The starting design was a nanobody modelled against the flagellar protein FliT from Bacillaceae, with its binding loops lying across a largely helical surface. All structures and binding changes described here came from a computational model, and none was measured.

Target sequence: MSAVKILLEITKNLFDHVSKGLPKEEREPYIERLNELLDQRQAIMDKLPSEYSDEDQRMGQMIVKMNETIEPLLVRQFEEIKHNLSMMKKKKEKNVQYANPYQTLSADGMYFDKKN

Starting nanobody: QVQLVETGGGLVQAGGSLRLSCAASGRTRRLSGMAWFRQAPGTEREFVALIQVWLPPLYADSVKGRFVISRDNDKNMAYLQMNSLKSEDTAIYYCGARGFGLRTLGITEEDFDYWGQGTQVTVSS

Predicted starting complex, target first:
């Protein structure tokens, strides 16, 4: 199986995952899976060849098309996570009864744009 | 991690041609695209041309039909053939490159990870 074909499969999994959107509850498993997919994707991108067959070219174009959809969704989900963490901090500062320790979640736990 | 070096700039008369080269070294097989940008004095750096894996080349409207971008993967080189040069093409030309990621279609300065030092192109009338 070519590296481009493996990358296409991982990108399809990422597409499906991101398309579901941030769940209302139990976000940690969603974010953990998202990070796993991004890490798998990065590892396969490090193994891509310098030349591509016609089949690889067609698969690569499919990857680019999915990236166009994935990127804005990830940016939105990341911004929502940041906003929710900010709102939790404000409620704690106002001495509202607040028991959720979202401080274990950080922006560093979400990677959607890795540079080589 | 990736180093870019531009060559081929110089002085040329309007209507003439130049060929710019960009040599990439380091982890070059992780590059999804290479591009040329240019900057004239007192202006912002602007997109000129992009060559990337799997997709056809892209050109700024101002250079379409006059400039041709190409790539030699065996030598890790990108080229910009500039024909029918005009005085408004006078600028420092920069080579940019990017790895694989989700922002693979952008043509702004922020969409590129690596930059060369630039090479001056001067088109005299």
């Amino acid at each position: 199986m070519s590296a481009v074909k493996i990358l296409l499969e991982i990108t399809k999994n990422l597409f499906d995952h991101v398309s579901k959107g941030l769940p209302k509850e139990e976000r940690e498993p969603y974010i953990e899976r998202l990070n796993e997919l991004l890490d798998q994707r990065q590892a396969i991108m490090d193994k891509l060849p310098s030349e591509y067959s016609d089949e690889d070219q067609r698969m690569g174009q499919m990857i680019v098309k999915m990236n166009e959809t994935i990127e804005p969704l990830l940016v939105r989900q990341f911004e929502e996570i940041k906003h929710n963490l900010s709102m939790m901090k404000k409620k704690k500062e106002k001495n509202v009864q607040y028991a959720n320790p979202y401080q274990t979640l950080s922006a560093d736990g979400m990677y959607f744009d890795k540079k080589n | 991690q990736v180093q870019l070096v531009e060559t081929g700039g110089g002085l040329v008369q309007a209507g003439g041609s130049l060929r710019l080269s960009c040599a990439a070294s380091g982890r070059t097989r992780r590059l999804s695209g290479m591009a040329w940008f240019r900057q004239a004095p007192g202006t912002e750096r602007e997109f000129v041309a992009l060559i990337q894996v799997w997709l056809p080349p892209l050109y700024a409207d101002s250079v379409k039909g006059r400039f041709v971008i190409s790539r030699d993967n065996d030598k890790n080189m990108a080229y910009l053939q500039m024909n029918s040069l005009k005085s408004e093409d006078t600028a420092i030309y920069y080579c940019g490159a990017r790895g694989f990621g989700l922002r693979t279609l952008g043509i702004t300065e922020e969409d590129f990870d690596y930059w060369g030092q630039g090479t001056q192109v001067t088109v005299s009338s």

Residues are numbered sequentially along each chain, without an antibody scheme. In the binder's CDR1, Arg30 formed a salt bridge with target Asp46. CDR2 set Val53, Trp54 and Leu55 against the target surface between Tyr52 and Val64. In CDR3, Phe100 lay on target Met45 and Leu48, while Leu102 and Arg103 met the helix carrying target Glu71.

## Mutant 1: position 30

Binder Arg30, the partner of target Asp46, was changed to Lys. For this mutation, the model expected binding to hold, and the starting design remained the baseline, the design to beat. The pose shifted and the salt bridge disappeared, leaving lysine only grazing the target. That ion pair was apparently dispensable.

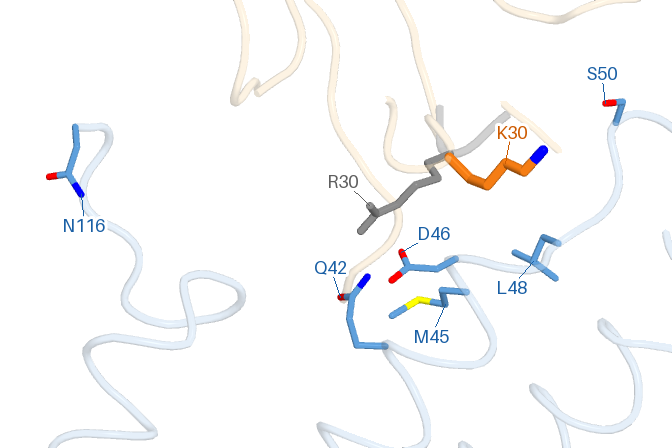
Arg30 to Lys near target Asp46 and Leu48, with the old side chain gray, the new one orange and target residues blue. The close-ups each come from a single predicted structure, whose polar contacts are dashed; the text follows the consensus of the predictions, so the two can differ.

## Mutant 2: positions 103 and 105

Binder Arg103, salt-bridged to target Glu71, was changed to Ile, and Leu105, resting on target Glu68, to Tyr. Following these mutations, predicted binding was severely impaired, and both were discarded. No reliable pose emerged. Losing the charge pair or adding aromatic bulk could have been responsible.

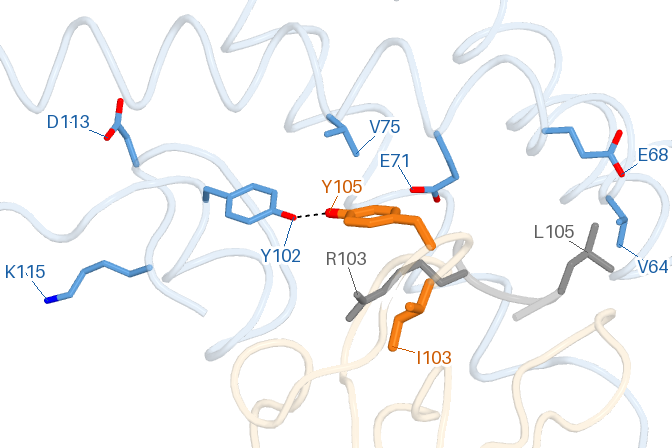
Arg103 to Ile and Leu105 to Tyr, with target Glu68 and Glu71.

## Mutant 3: position 101

Binder Gly101, whose backbone hydrogen-bonded to target Arg41, was changed to Trp. The predicted consequence for binding was a loss, so glycine stayed. The indole reached target Arg41, Met45, Asn67 and Met110, but the pose moved, and binder Val53 and Leu55 lost their packing. Accommodating the ring probably pulled CDR2 out of place.

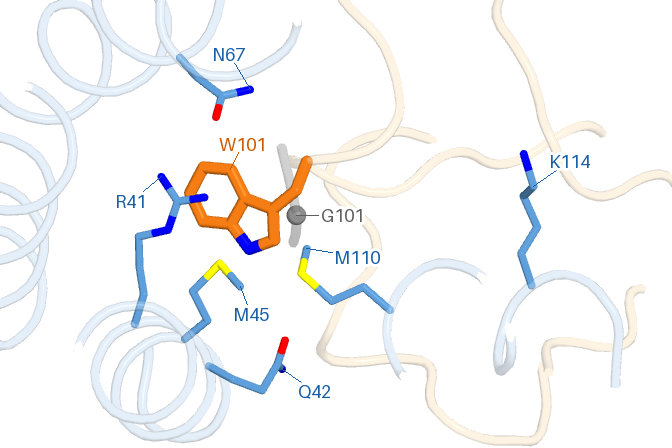
Gly101 to Trp among target Arg41, Met45, Asn67 and Met110.

## Mutant 4: positions 30 and 105

Arg30 to Lys was combined with Leu105 to Ser, altering the binder's contacts with target Asp46 and Glu68, respectively. With both in place, the baseline was predicted to be outperformed, and this mutant replaced it. Lysine lay against target Leu48 and hydrogen-bonded to its backbone, while serine only brushed Glu68. Since lysine alone had been neutral, the gain seemed to require serine, perhaps because a small polar group suited the acidic neighbourhood.

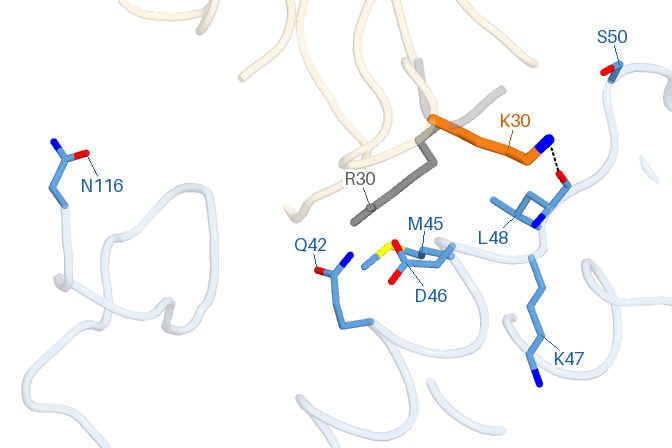
Arg30 to Lys beside target Asp46 and Leu48.

## Mutant 5: position 104

Binder Thr104, in light contact with target Val64 and Asn67, was changed to Gly. The model expected binding to fall steeply, and threonine was retained. The complex could not be placed with confidence. Such light contacts hardly explained the loss, although glycine may have made CDR3 too flexible.

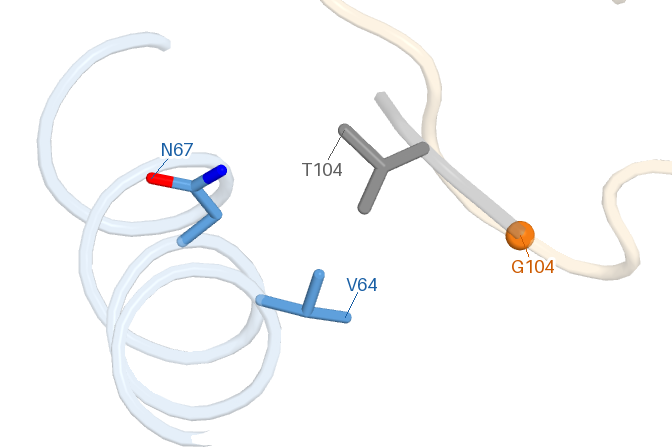
Thr104 to Gly, overlaid on the baseline pose, with target Val64 and Asn67.

## Mutant 6: positions 28, 104 and 105

The binder received Thr28 to Val, Thr104 to Ile and Ser105 to Asp. Thr28 had no lasting target contact, Thr104 skimmed target Val64 and Asn67, and Ser105 skimmed target Glu68. Following these mutations, computed binding was greatly weakened, and none was kept. Without a dependable pose the cause remained open, with repulsion between the new aspartate and Glu68 one possibility.

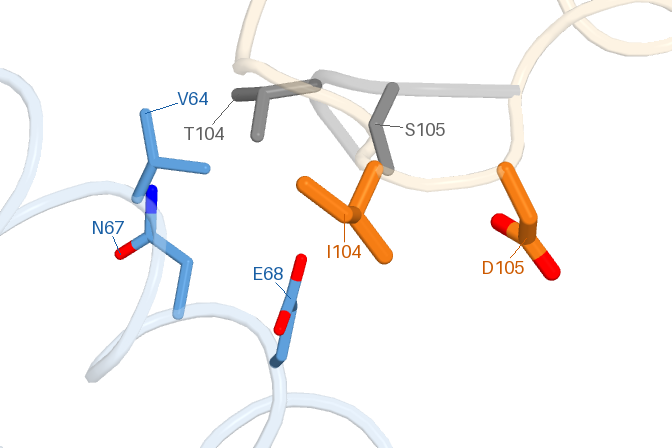
Thr104 to Ile and Ser105 to Asp, overlaid on the baseline pose, with target Val64, Asn67 and Glu68.

## Mutant 7: position 109

Binder Glu109, a CDR3 residue without a steady target partner, was changed to Pro. This made essentially no difference to predicted binding, and the baseline stood. Proline also stayed clear of the target, and the loop apparently tolerated its rigidity.

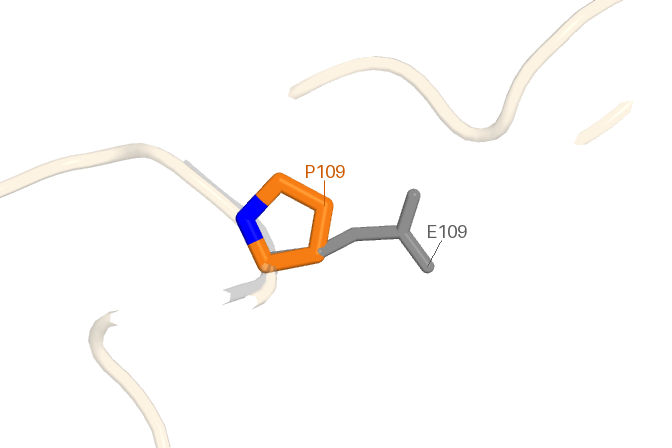
Glu109 to Pro, with no target residue close enough to show.

## Mutant 8: positions 100 and 104

Binder Phe100, seated on target Met45 and Leu48, was changed to Leu, and Thr104, at the edge of target Val64 and Asn67, to Asp. The baseline was predicted to remain by far the better binder and was kept. The mutant had no trustworthy pose, and the effects of its mutations could not be separated.

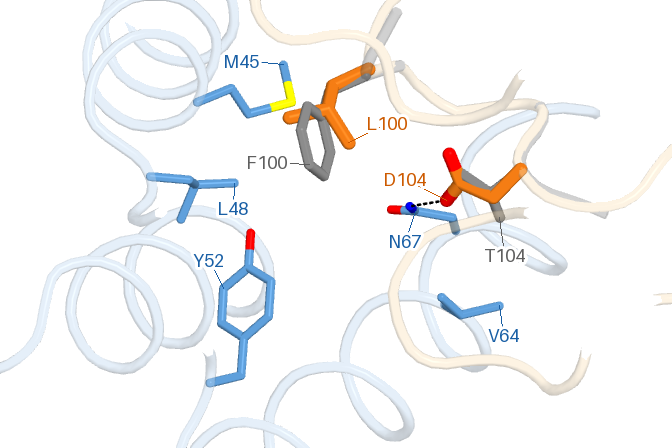
Phe100 to Leu and Thr104 to Asp, with target Met45, Leu48, Val64 and Asn67.

## Mutant 9: positions 29 and 100

Phe100 to Leu, facing target Met45 and Leu48, was next paired with Arg29 to Lys, at a binder position that grazed target Asp46. The model expected binding to fall, and the pair was dropped. Lysine made no steady contact, while leucine kept phenylalanine's partners but may have covered them less fully than the ring.

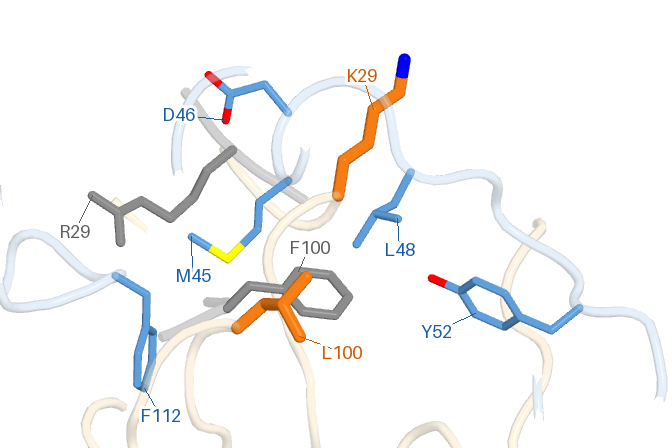
Phe100 to Leu and Arg29 to Lys, with target Met45, Asp46 and Leu48.

## Mutant 10: positions 29, 32 and 56

The binder received Arg29 to Lys, Ser32 to Ala and Pro56 to Asp. Of the old residues, only arginine reached the target, faintly, at Asp46. Following these mutations, the complex showed improved predicted binding, and the mutant became the baseline. None of the new residues held a target contact, so contacts did not explain the gain. An effect on loop shape was possible.

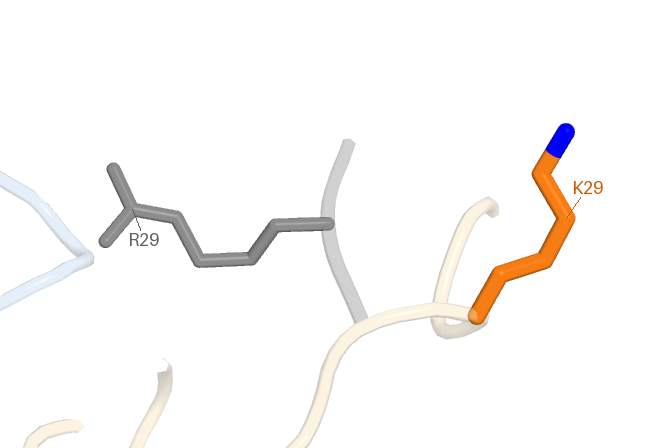
Arg29 to Lys, with the earlier binder overlaid on the mutant's pose and no target residue close enough to show.

## Mutant 11: position 114

Binder Tyr114, in CDR3 but without regular target contact, was changed to Met. The computed consequence for binding was negligible, and tyrosine stayed. Methionine likewise found no partner. Elsewhere, binder Lys29 gained a salt bridge with target Asp108 while binder Thr104 lost its packing against target Val64, changes that may have offset each other.

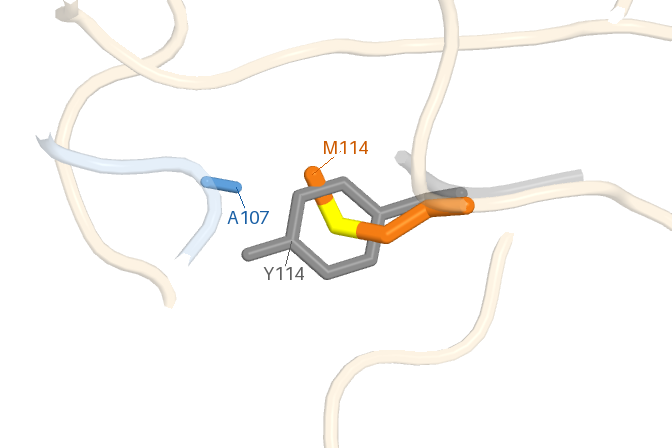
Tyr114 to Met near target Ala107.

## Mutant 12: positions 30, 100 and 113

Binder Lys30, hydrogen-bonded to the backbone of target Leu48, was returned to Arg. With it came Phe100 to Leu, over target Met45 and Leu48, and Asp113 to Glu, at the fringe of target Asp108. The baseline was expected to bind far better and was retained. Arginine exchanged the backbone bond for contact with target Asp46, leucine touched only Met45, and glutamate had no steady partner. A looser hold on target Leu48 plausibly contributed.

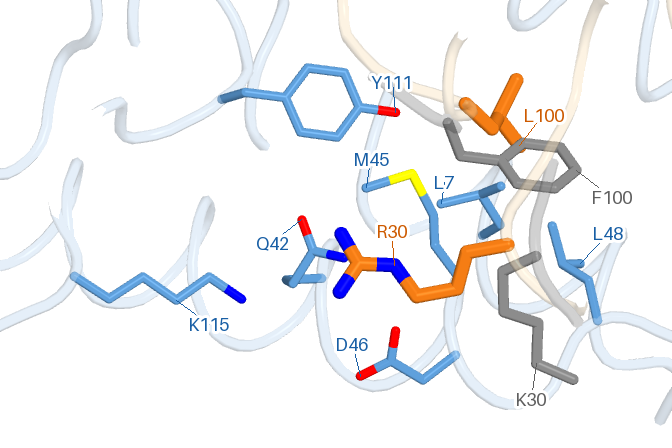
Lys30 to Arg and Phe100 to Leu, with target Met45, Asp46 and Leu48.

## Mutant 13: positions 100, 102 and 103

CDR3 received Phe100 to His, Leu102 to Val and Arg103 to Tyr. On the target, phenylalanine had covered Met45 and Leu48, leucine had nestled among Arg41, Asn67, Ile70 and Glu71, and arginine had lightly met Glu71 and Gly109. The model expected binding to drop sharply, and the baseline stood. No convincing pose was found, possibly because neighbouring hydrophobic contacts were disturbed together.

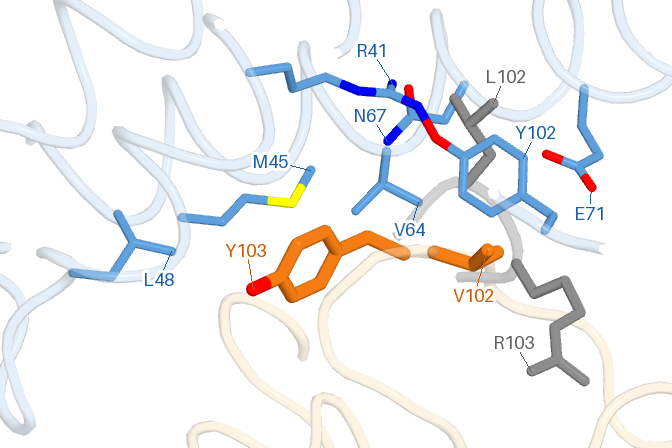
Leu102 to Val and Arg103 to Tyr, with target Arg41, Asn67 and Glu71.

## Mutant 14: position 104

Binder Thr104, by now packed against target Val64 and Asn67, was changed to Asp alone. Following this mutation, modelled binding improved, and aspartate entered the baseline. It stayed against Val64 and hydrogen-bonded to Asn67, although binder Trp54 lost touch with Val64. A carboxylate is a good acceptor for an asparagine amide, which probably helped. The loss in mutant 8 therefore seemed to depend on the accompanying Leu100 or the earlier background.

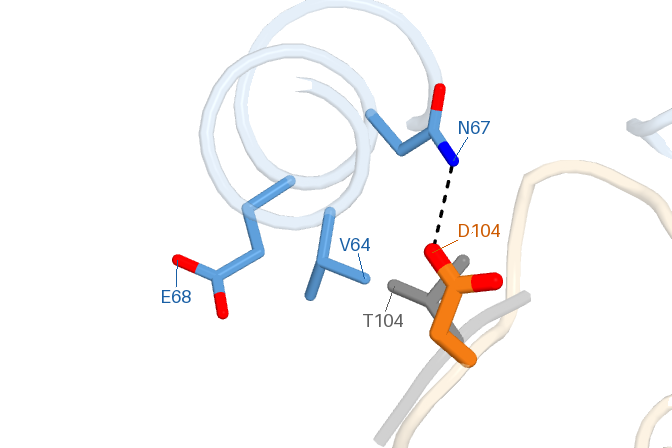
Thr104 to Asp beside target Val64, Asn67 and Glu68.

## Mutant 15: positions 55, 102 and 103

Binder Leu55, on target Val64, was changed to Ser, Leu102, among target Arg41, Asn67, Ile70 and Glu71, to Ile, and Arg103, salt-bridged to Glu71, to Tyr. The predicted consequence was a large loss of binding, and all were rejected. In a shifted pose, serine scarcely reached Val64, isoleucine left Arg41 and Asn67, and tyrosine met Glu71 without pairing its charge. Binder Trp54 and Gly101 also lost backbone hydrogen bonds, suggesting that both loops had slipped out of register.

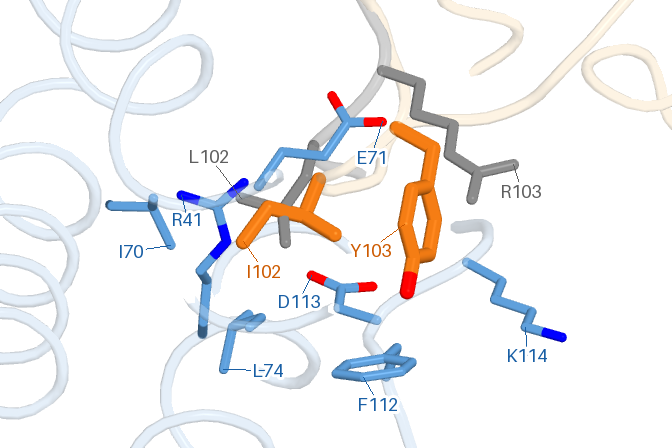
Leu102 to Ile and Arg103 to Tyr, with target Ile70, Glu71 and Leu74.

## Mutant 16: positions 101 and 104

Binder Gly101, whose backbone bonded to target Arg41 and Asn67, was changed to Tyr, and Asp104, on target Val64 and Asn67, to Asn. Against this pair, the baseline was predicted to be much the stronger binder and stayed. The pose moved, tyrosine lay against target Tyr111, and asparagine kept only Val64. Both positions lost their hydrogen bonds, and the resemblance to mutant 3 suggested little room for a ring at position 101.

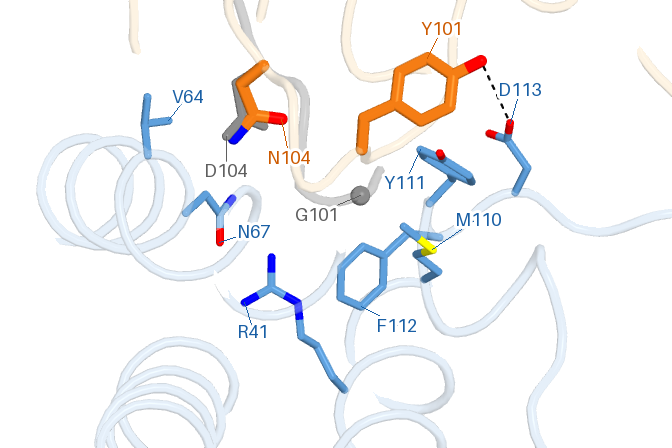
Gly101 to Tyr and Asp104 to Asn, with target Arg41, Val64, Asn67 and Tyr111.

## Mutant 17: positions 30, 53 and 100

Binder Lys30, on target Leu48, was changed to Arg, Val53, on target Tyr52, to Thr, and Phe100, on target Met45 and Leu48, to Trp. The model expected binding to fall, and none was adopted. Arginine regained its salt bridge with target Asp46, and the other replacements kept their partners. However, binder Trp54 lost its contact with target Leu48 and its backbone bond to target Gln61, perhaps disturbed by the larger ring or its more polar neighbour.

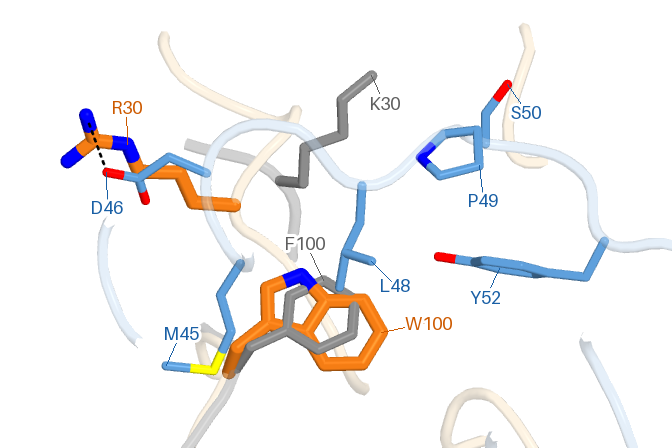
Phe100 to Trp and Lys30 to Arg, with target Met45, Asp46, Leu48 and Tyr52.

## The final design and the target's preferences

Mutant 14 was the best design overall, with a confidently modelled interface and far better predicted binding than the start. It carried Arg29 to Lys, Lys30 in place of Arg, Ser32 to Ala, Pro56 to Asp, Thr104 to Asp and Leu105 to Ser.

Final nanobody: QVQLVETGGGLVQAGGSLRLSCAASGRTKKLAGMAWFRQAPGTEREFVALIQVWLDPLYADSVKGRFVISRDNDKNMAYLQMNSLKSEDTAIYYCGARGFGLRDSGITEEDFDYWGQGTQVTVSS

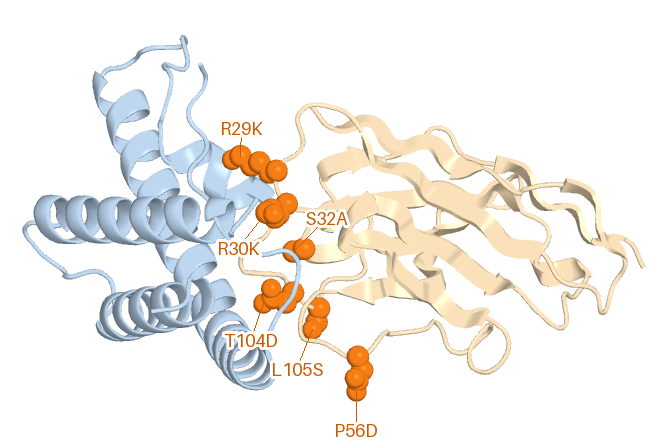
The final complex, with the target pale blue, the binder pale orange and side chains that differ from the start as orange spheres.

The predictions favored keeping the binder's hydrophobic contacts: Val53, Trp54 and Leu55 along the target from Leu48 to Val64, Phe100 on target Met45 and Leu48, and Leu102 beside target Ile70. Around these, they favored glycine at binder position 101 for close backbone hydrogen bonding, arginine at 103 opposite target Glu71, aspartate at 104 beside target Asn67, and lysine at 30 together with a small polar serine at 105.

They disfavored a bulky ring at binder position 101 and glycine at 104. Every mutant that replaced binder Phe100, Leu102 or Arg103 also lost predicted binding, although none of those mutations was tested alone. New contacts generally brought no predicted benefit when they came with a shifted pose.